# Nanobody substitutions at a helical patch of an antirestriction protein

The binder covers a mostly helical surface on an antirestriction protein from Enterobacterales, where aromatic and aliphatic side chains surround a glutamate. It is a 114-residue nanobody. All structures here, and all gains or losses in binding, are computed estimates rather than measurements.

Target sequence: MSAITMRPVSVGTILFRLPDAYAREAIFLSWAGRLSDDYDGGLWAGRMLSNGGYYLVPVARHAYRVCVVGNGYDGVMTAEAFGITLSLFALGHIANITEMDSDISAYHTLRDYALEHSESGAILAAID

Starting binder: QVQLVESGGGLVQAGGSLRLSCAASGSSGIIYIMGWYRQAPGKQRELVAAISYLLLTKYADSVKGRFTLSRDNAKNTVYLQMNSLKPEDTAVYYCNVNSKGSYWGQGTQVTVSS

Computed backbone of the complex, before any changes:
């Protein structure tokens, strides 16, 4: 079983390949703000995964407090884990709107990486 | 209720440069898209360049390689660096921003003489 590896990229490397890049960006930004009061803007980075998945990471802080109203999760994550978490919410939201196979796959390929992540417990609890 | 302050237009010789600025104020949320459109007499308004909050840019084919759009999110200000200007770039340039609504500046004249 091969581990899923991550490569840092620019946000543009990810979003410019996708239809409706500006609308998709807005959904990611919205989820960052909904999930963390610590999020107050700043720079973001992109991450490509060896299984074809991707996520976006706010990099202005090294950690964020994440609060999920629907399931009561409340905890502190590294910026990377917060990025994975918010991207799972955003990709799930996008897949529900578009119903495109590629968007459904984007959610699942990222979720597979989340299972291997050192903060998998927190990430999985937040998205439950 | 977003207010836009445009600056930097004027008269310039062909081959010259200008830098346009547009500062947005009064937004209650993120300004998702900022950019510039232009309209020459007798022509339709056309997109020149747009930039998202995460700095994703789009350019009209006629300006690629000559114009550079940048954005300062701390100041909600967008800048258009216009190099290698041609008489065909002569137009009124309008700042446009998108937040909860779409907002337009009053326009600034750019005139490129031969």
């Amino acid at each position: 079983m091969s581990a899923i590896t991550m490569r840092p990229v620019s946000v543009g490397t990810i979003l410019f390949r996708l239809p409706d890049a500006y609308a998709r960006e807005a959904i990611f930004l919205s989820w960052a703000g909904r999930l963390s009061d610590d999020y107050d803007g700043g720079l973001w980075a992109g991450r490509m995964l060896s299984n074809g998945g991707y996520y976006l990471v706010p990099v202005a802080r090294h950690a964020y407090r994440v609060c999920v109203v629907g399931n009561g999760y409340d905890g502190v994550m590294t910026a990377e884990a917060f990025g994975i978490t918010l991207s799972l919410f955003a990709l799930g939201h996008i897949a529900n709107i578009t119903e495109m196979d590629s968007d459904i796959s984007a959610y699942h390929t990222l979720r597979d990486y989340a299972l291997e992540h050192s903060e998998s417990g927190a990430i999985l609890a937040a998205i439950d | 209720q977003v207010q836009l302050v445009e600056s930097g237009g004027g008269l310039v010789q062909a081959g010259g440069s200008l830098r346009l600025s547009c500062a947005a104020s009064g937004s209650s949320g993120i300004i998702y898209i900022m950019g510039w459109y232009r309209q020459a007499p007798g022509k339709q308004r056309e997109l020149v360049a747009a930039i998202s909050y995460l700095l994703l840019t789009k350019y009209a084919d006629s300006v690629k390689g000559r114009f550079t759009l940048s954005r300062d999110n701390a100041k909600n200000t967008v800048y258009l660096q216009m190099n290698s200007l041609k008489p065909e770039d002569t137009a009124v340039y309008y700042c446009n921003v998108n937040s909860k609504g779409s907002y337009w500046g009053q326009g600034t004249q750019v005139t490129v003489s031969s």

Numbering is sequential along each chain, without an antibody scheme. The binder's CDR1 meets target Y22, A26 and L29, while CDR2 lies across Y22, E25 and neighboring hydrophobic residues. Each trial modifies the working design, the best so far, beginning with this sequence.

## Trial 1: Y53→F/L54→I

Binder Y53 and L54 both touch target L29 and make backbone hydrogen bonds to E25; L54 also reaches target V11 and W44. Probably, Y53→F/L54→I leaves the binder holding the target far less tightly. No reliable placement emerges. Losing the hydroxyl or moving a branch nearer the backbone may spoil the fit.

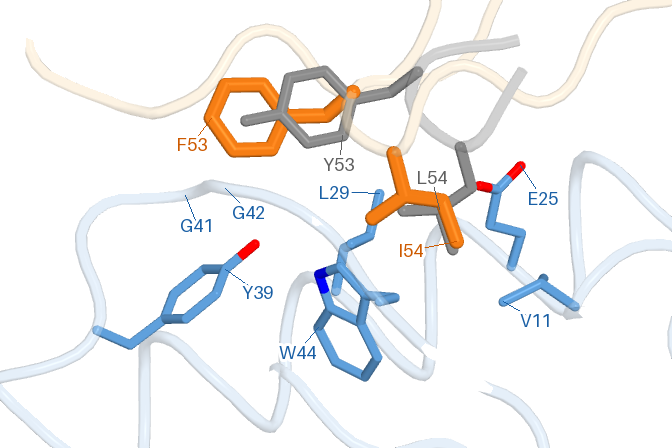
Y53→F/L54→I near target E25, L29 and W44, with old side chains gray, new ones orange and target residues blue. Dashes in these pictures mark polar contacts in a single prediction; the text counts only contacts that most of the models share.

## Trial 2: Y32→F/A50→T

Binder Y32 rests on target A26 and L29, and binder A50 makes a backbone hydrogen bond to target Y22. Within the binding region, Y32→F/A50→T is predicted to favor binding, and the variant becomes the working design.

F32 keeps the old contacts and adds target Y22 and E25, while T50 gains a further hydrogen bond to Y22. A less polar ring may settle better against the helix, and threonine offers the tyrosine a small polar partner. Either substitution could account for the gain.

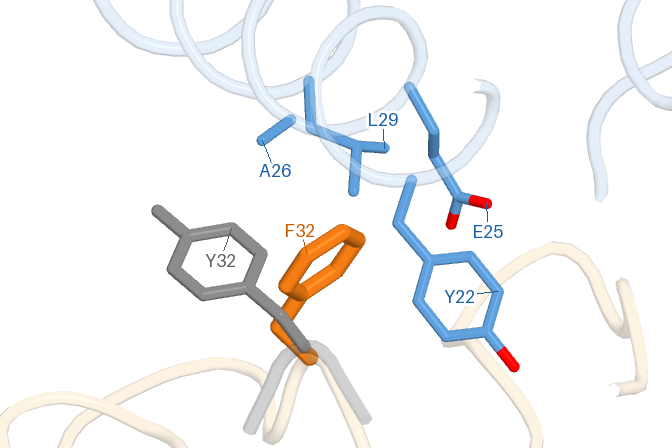
Y32→F beside target Y22, E25, A26 and L29.

## Trial 3: I30→V/T50→I/I51→L/L56→E

Binder I30 touches target L29. T50 hydrogen-bonds to target Y22, which I51 only grazes, and L56 lies against target L15, F16 and Y22. If these substitutions go ahead, the working design is expected to remain much the better binder.

The binder shifts: V30 meets target D40, Y53 meets target G41, and I33 leaves target Y22 for E25 and A26. I50 touches Y22 without hydrogen bonding, L51 has no lasting contact, and E56 keeps only its backbone bond to Y22. A carboxylate probably suits leucine's hydrophobic site poorly, though the lost bonds at position 50 may also matter.

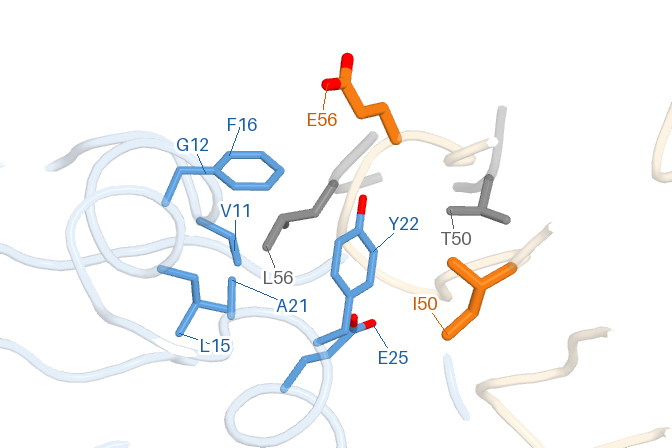
T50→I/L56→E with target L15, F16, Y22 and E25.

## Trial 4: S52→G/Y53→F

Binder S52 touches target Y22 and hydrogen-bonds to E25. In the working design, binder Y53 also hydrogen-bonds to the backbone of target G42. In the S52→G/Y53→F variant, predicted recognition of the target is far poorer, and the binding position is uncertain. Both substitutions remove hydroxyls, which plausibly anchor CDR2.

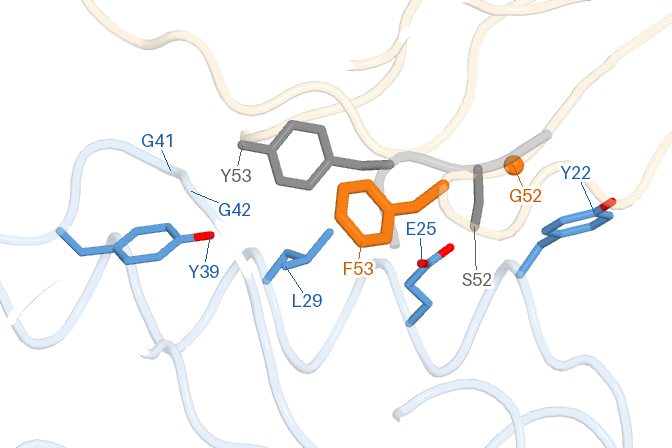
S52→G/Y53→F near target Y22, E25 and G42.

## Trial 5: I30→P/S52→V

Binder I30 sits against target L29, and S52 contacts target Y22 and E25. Following I30→P/S52→V, the target is expected to be bound much worse than by the working design. No dependable complex is modelled. Valine cannot replace serine's hydrogen bond to the glutamate, and proline may distort CDR1.

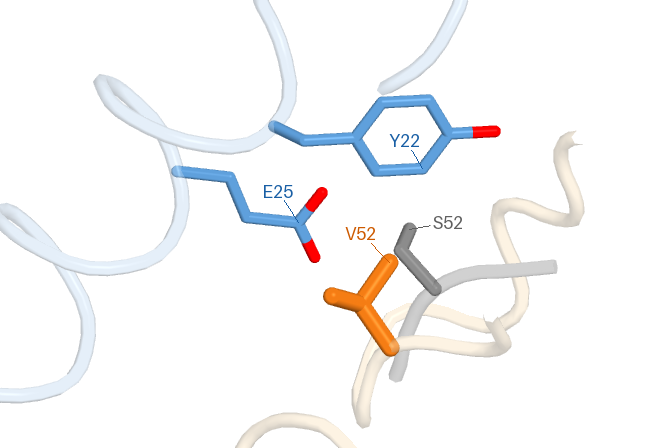
S52→V beside target Y22 and E25.

## Trial 6: F32→L/I51→V/S52→V/Y53→F

Binder F32 spans target Y22, E25, A26 and L29, and I51 brushes Y22. Binder S52 and Y53 hydrogen-bond to target E25 and G42, respectively. The computed effect on binding, judged against the working design, is a large reduction. The new contacts are unresolved, but the hydroxyls removed in trial 4 are missing again, and losing the ring at position 32 may add to the cost.

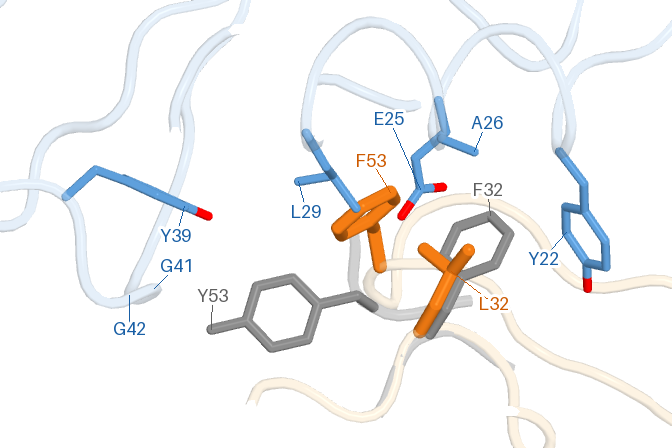
F32→L/Y53→F laid onto the earlier design's pose, near target Y22, L29 and G42.

## Trial 7: I30→N/T57→P

Binder I30 contacts target L29, while T57 only skims target F16 and Y22. The prediction is that I30→N/T57→P leaves the binder gripping the target far less tightly.

N30 has no consistent partner, P57 rests on target F16, and binder L56 trades target Y22 for V11. Asparagine is probably a poor match for the target leucine, and proline may bend the backbone that positions L56.

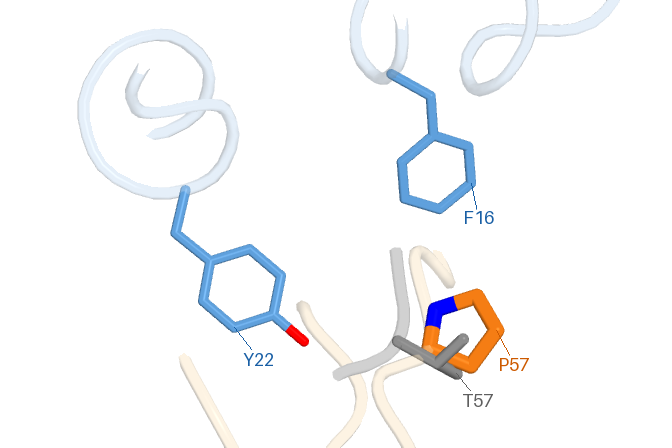
T57→P beside target F16 and Y22.

## Trial 8: I30→N/T50→A/Y53→F/T57→P

Binder I30 and Y53 touch target L29, T50 and Y53 hydrogen-bond to target Y22 and G42, respectively, and T57 grazes target F16 and Y22. Together, these substitutions strongly disfavor modelled binding. The binder has no well-defined position. Removing hydroxyls evidently does not rescue the pair from trial 7, and may cost further anchoring.

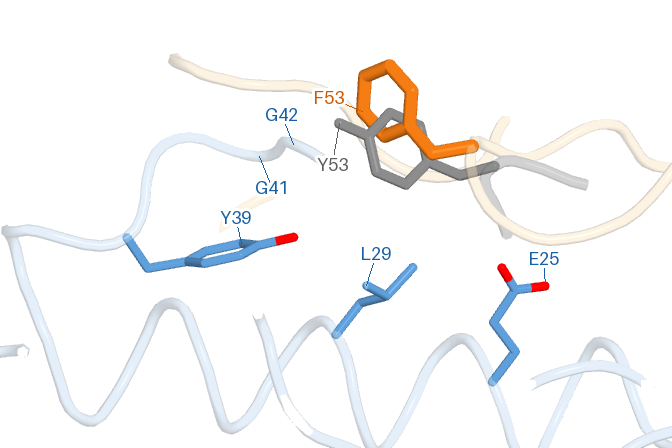
Y53→F near target E25, L29 and G42.

## Trial 9: F32→Y/I33→W/L54→N/K58→W

Binder F32, I33 and K58 gather around target Y22, while L54 meets target V11, E25, L29 and W44. If this set goes ahead, the working design is predicted to stay the better binder by far. No trustworthy contacts can be assigned. The tryptophans may crowd Y22, and asparagine may fit leucine's site poorly.

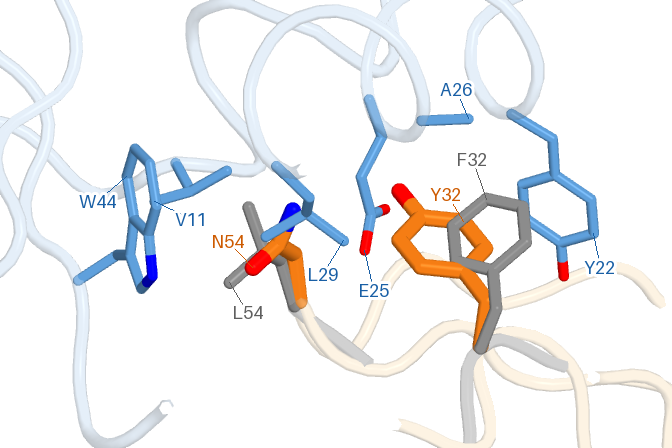
F32→Y/L54→N laid onto the earlier design's pose, with target Y22, E25, L29 and W44.

## Trial 10: F32→K/S52→R/Y53→D/L56→S

Binder F32 and Y53 lie against target L29, S52 hydrogen-bonds to target E25, and L56 covers target L15, F16 and Y22. In this variant, computed recognition is much poorer than in the working design, with no credible placement. Charged and small polar residues probably sacrifice hydrophobic packing. Arginine complements the glutamate's charge but may be too large for serine's space.

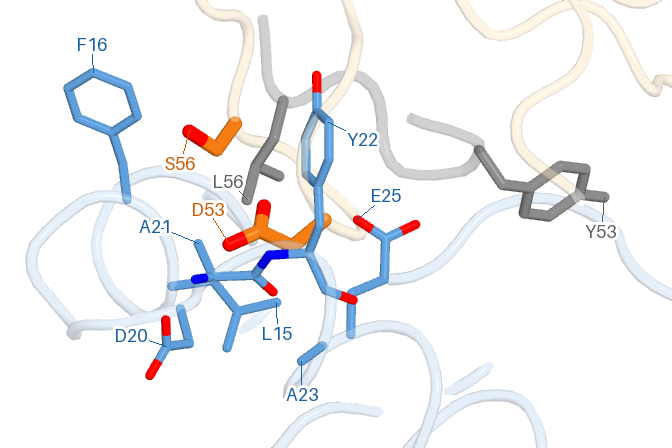
Y53→D/L56→S laid onto the earlier design's pose, near target L15, F16, Y22 and E25.

## Trial 11: F32→M/Y53→F

Binder F32 touches target Y22, E25, A26 and L29, and Y53 engages target E25, L29 and G42. Following F32→M/Y53→F, the target is predicted to be bound far worse.

The pose moves, and M32 reaches only A26 and L29. F53 retains the L29 contact and the backbone bond to E25 but lacks the bond to G42. This suggests a role for the tyrosine hydroxyl, although the methionine may share responsibility.

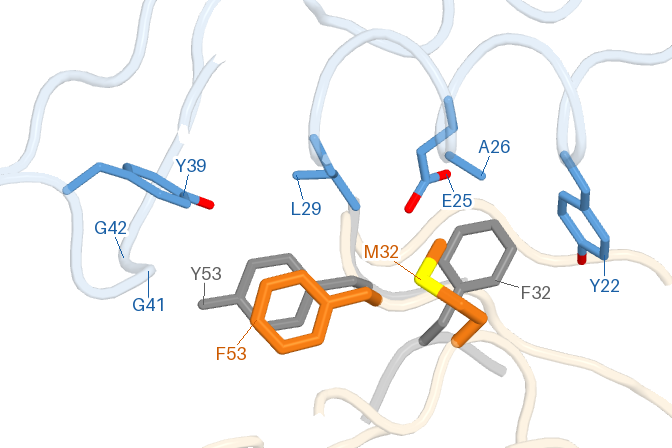
F32→M/Y53→F with target Y22, A26, L29 and G42.

## Trial 12: I33→R/Y53→W

Binder I33 rests on target Y22, while Y53 links target E25, L29 and G42. Against the working design, the modelled effect of I33→R/Y53→W is a steep reduction in binding. The arrangement of the complex is unclear. Arginine brings charge to a packing position, and tryptophan may be too broad to reproduce tyrosine's geometry.

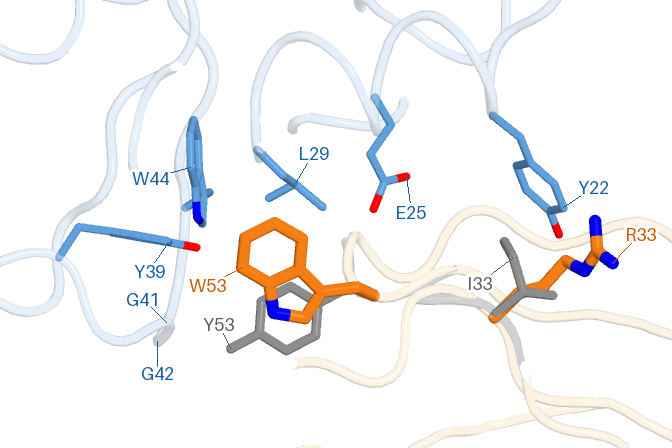
I33→R/Y53→W laid onto the earlier design's pose, near target Y22, L29 and G42.

## Trial 13: T50→L/S52→G/L54→F/L56→F

Binder T50 and S52 hydrogen-bond to target Y22 and E25, respectively. L54 reaches target V11 and W44, and L56 reaches target L15 and F16. These substitutions are expected to leave the binder attached far less tightly. No convincing pose results. The side-chain hydrogen bonds become impossible, and the rigid rings may overfill the leucine sites.

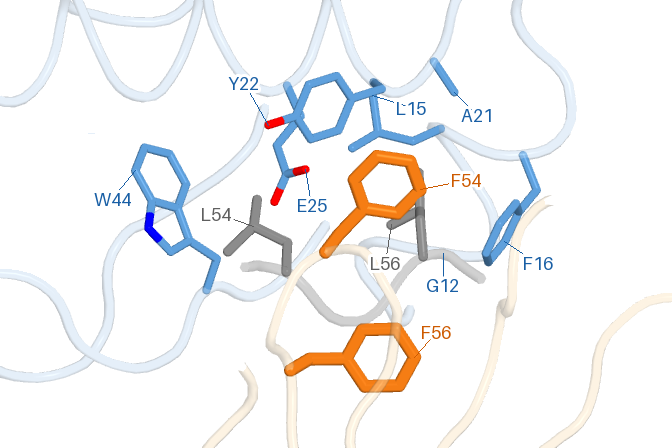
L54→F/L56→F among target L15, F16, Y22, E25 and W44.

## Trial 14: L54→Q/T57→E/K58→R/N98→F

Binder L54 contacts target V11, E25, L29 and W44. T57 skims target F16 and Y22, K58 rests on Y22, and N98 in CDR3 has no stable target contact. This set is predicted to favor binding, and all of it carries forward into the working design.

Q54 gives up V11 and L29, keeps E25 and W44, adds target L43, and hydrogen-bonds to the backbone of target G42 and W44. R58 extends to target F16. Nearby, binder Y53 gains target G41, L55 gains target L43, and L56 exchanges packing on target Y22 for G12.

Glutamine's amide plausibly helps by reaching exposed backbone groups, but no substitution is isolated. E57 stays peripheral and F98 still lacks a steady partner, so contacts do not explain any contribution from them.

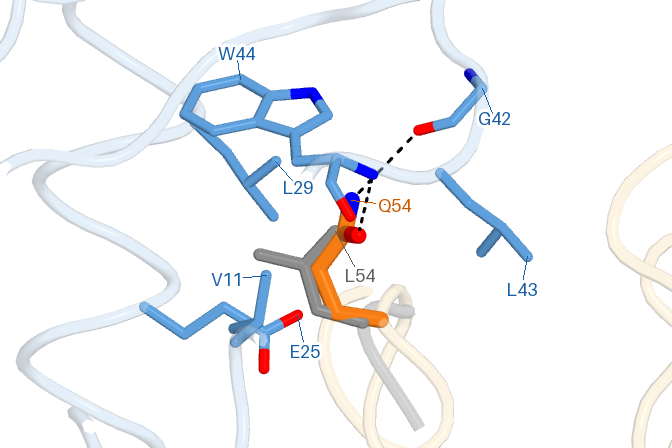
L54→Q beside target E25, G42, L43 and W44.

## Trial 15: I33→V/T50→S/Y53→E/L56→R

Binder I33 and T50 contact target Y22. Y53 lies against target L29 and G41, and L56 against target G12, L15 and F16. If these substitutions go ahead, the working design is predicted to remain far the stronger binder. The variant cannot be placed reliably. The new glutamate may be repelled by target E25, and arginine probably suits the hydrophobic patch poorly.

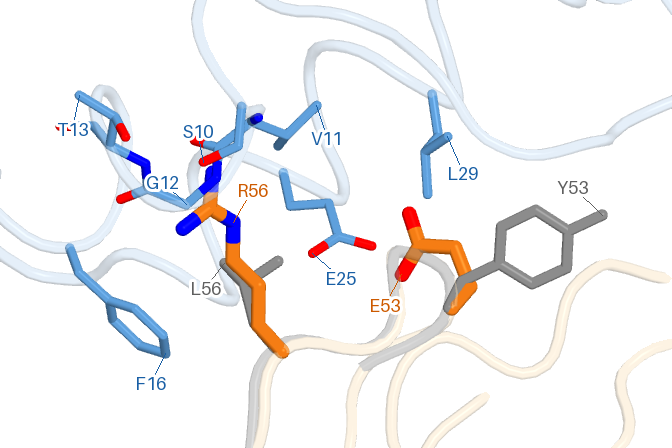
Y53→E/L56→R laid onto the earlier design's pose, near target G12, F16, E25 and L29.

## The resulting design

The best design comes from trial 14 and carries Y32→F/A50→T/L54→Q/T57→E/K58→R/N98→F. It is predicted to bind far better than the starting binder, with a confidently modelled interface.

Final binder: QVQLVESGGGLVQAGGSLRLSCAASGSSGIIFIMGWYRQAPGKQRELVATISYQLLERYADSVKGRFTLSRDNAKNTVYLQMNSLKPEDTAVYYCNVFSKGSYWGQGTQVTVSS

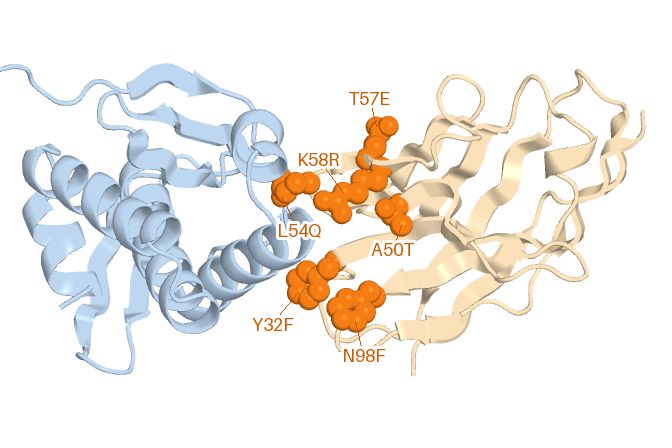
The whole final complex, with the target pale blue, the binder pale orange and side chains that differ from the start as orange spheres.

## What this target wants from a binder

The predictions favor a CDR2 centered on target Y22 and E25, with small hydroxyl-bearing side chains at binder positions 50 and 52. They also favor tyrosine at 53 and glutamine at 54, which combine packing with hydrogen bonds to the target backbone around G42 and W44.

Hydrophobic residues surround this polar center in the favored design. Binder F32 ends up on target A26 and L29, I33 on target Y22, L55 on target L43, and L56 on target G12, L15 and F16. The long side chain of binder R58 lies against target F16 and Y22.

The predictions argue against removing hydroxyls at binder positions 50, 52 and 53, placing charge at 32, 33, 52, 53 or 56, adding bulky rings at 33, 54 or 56, and introducing proline at 30 or 57. Every trial combines substitutions, so these preferences for individual positions remain inferences.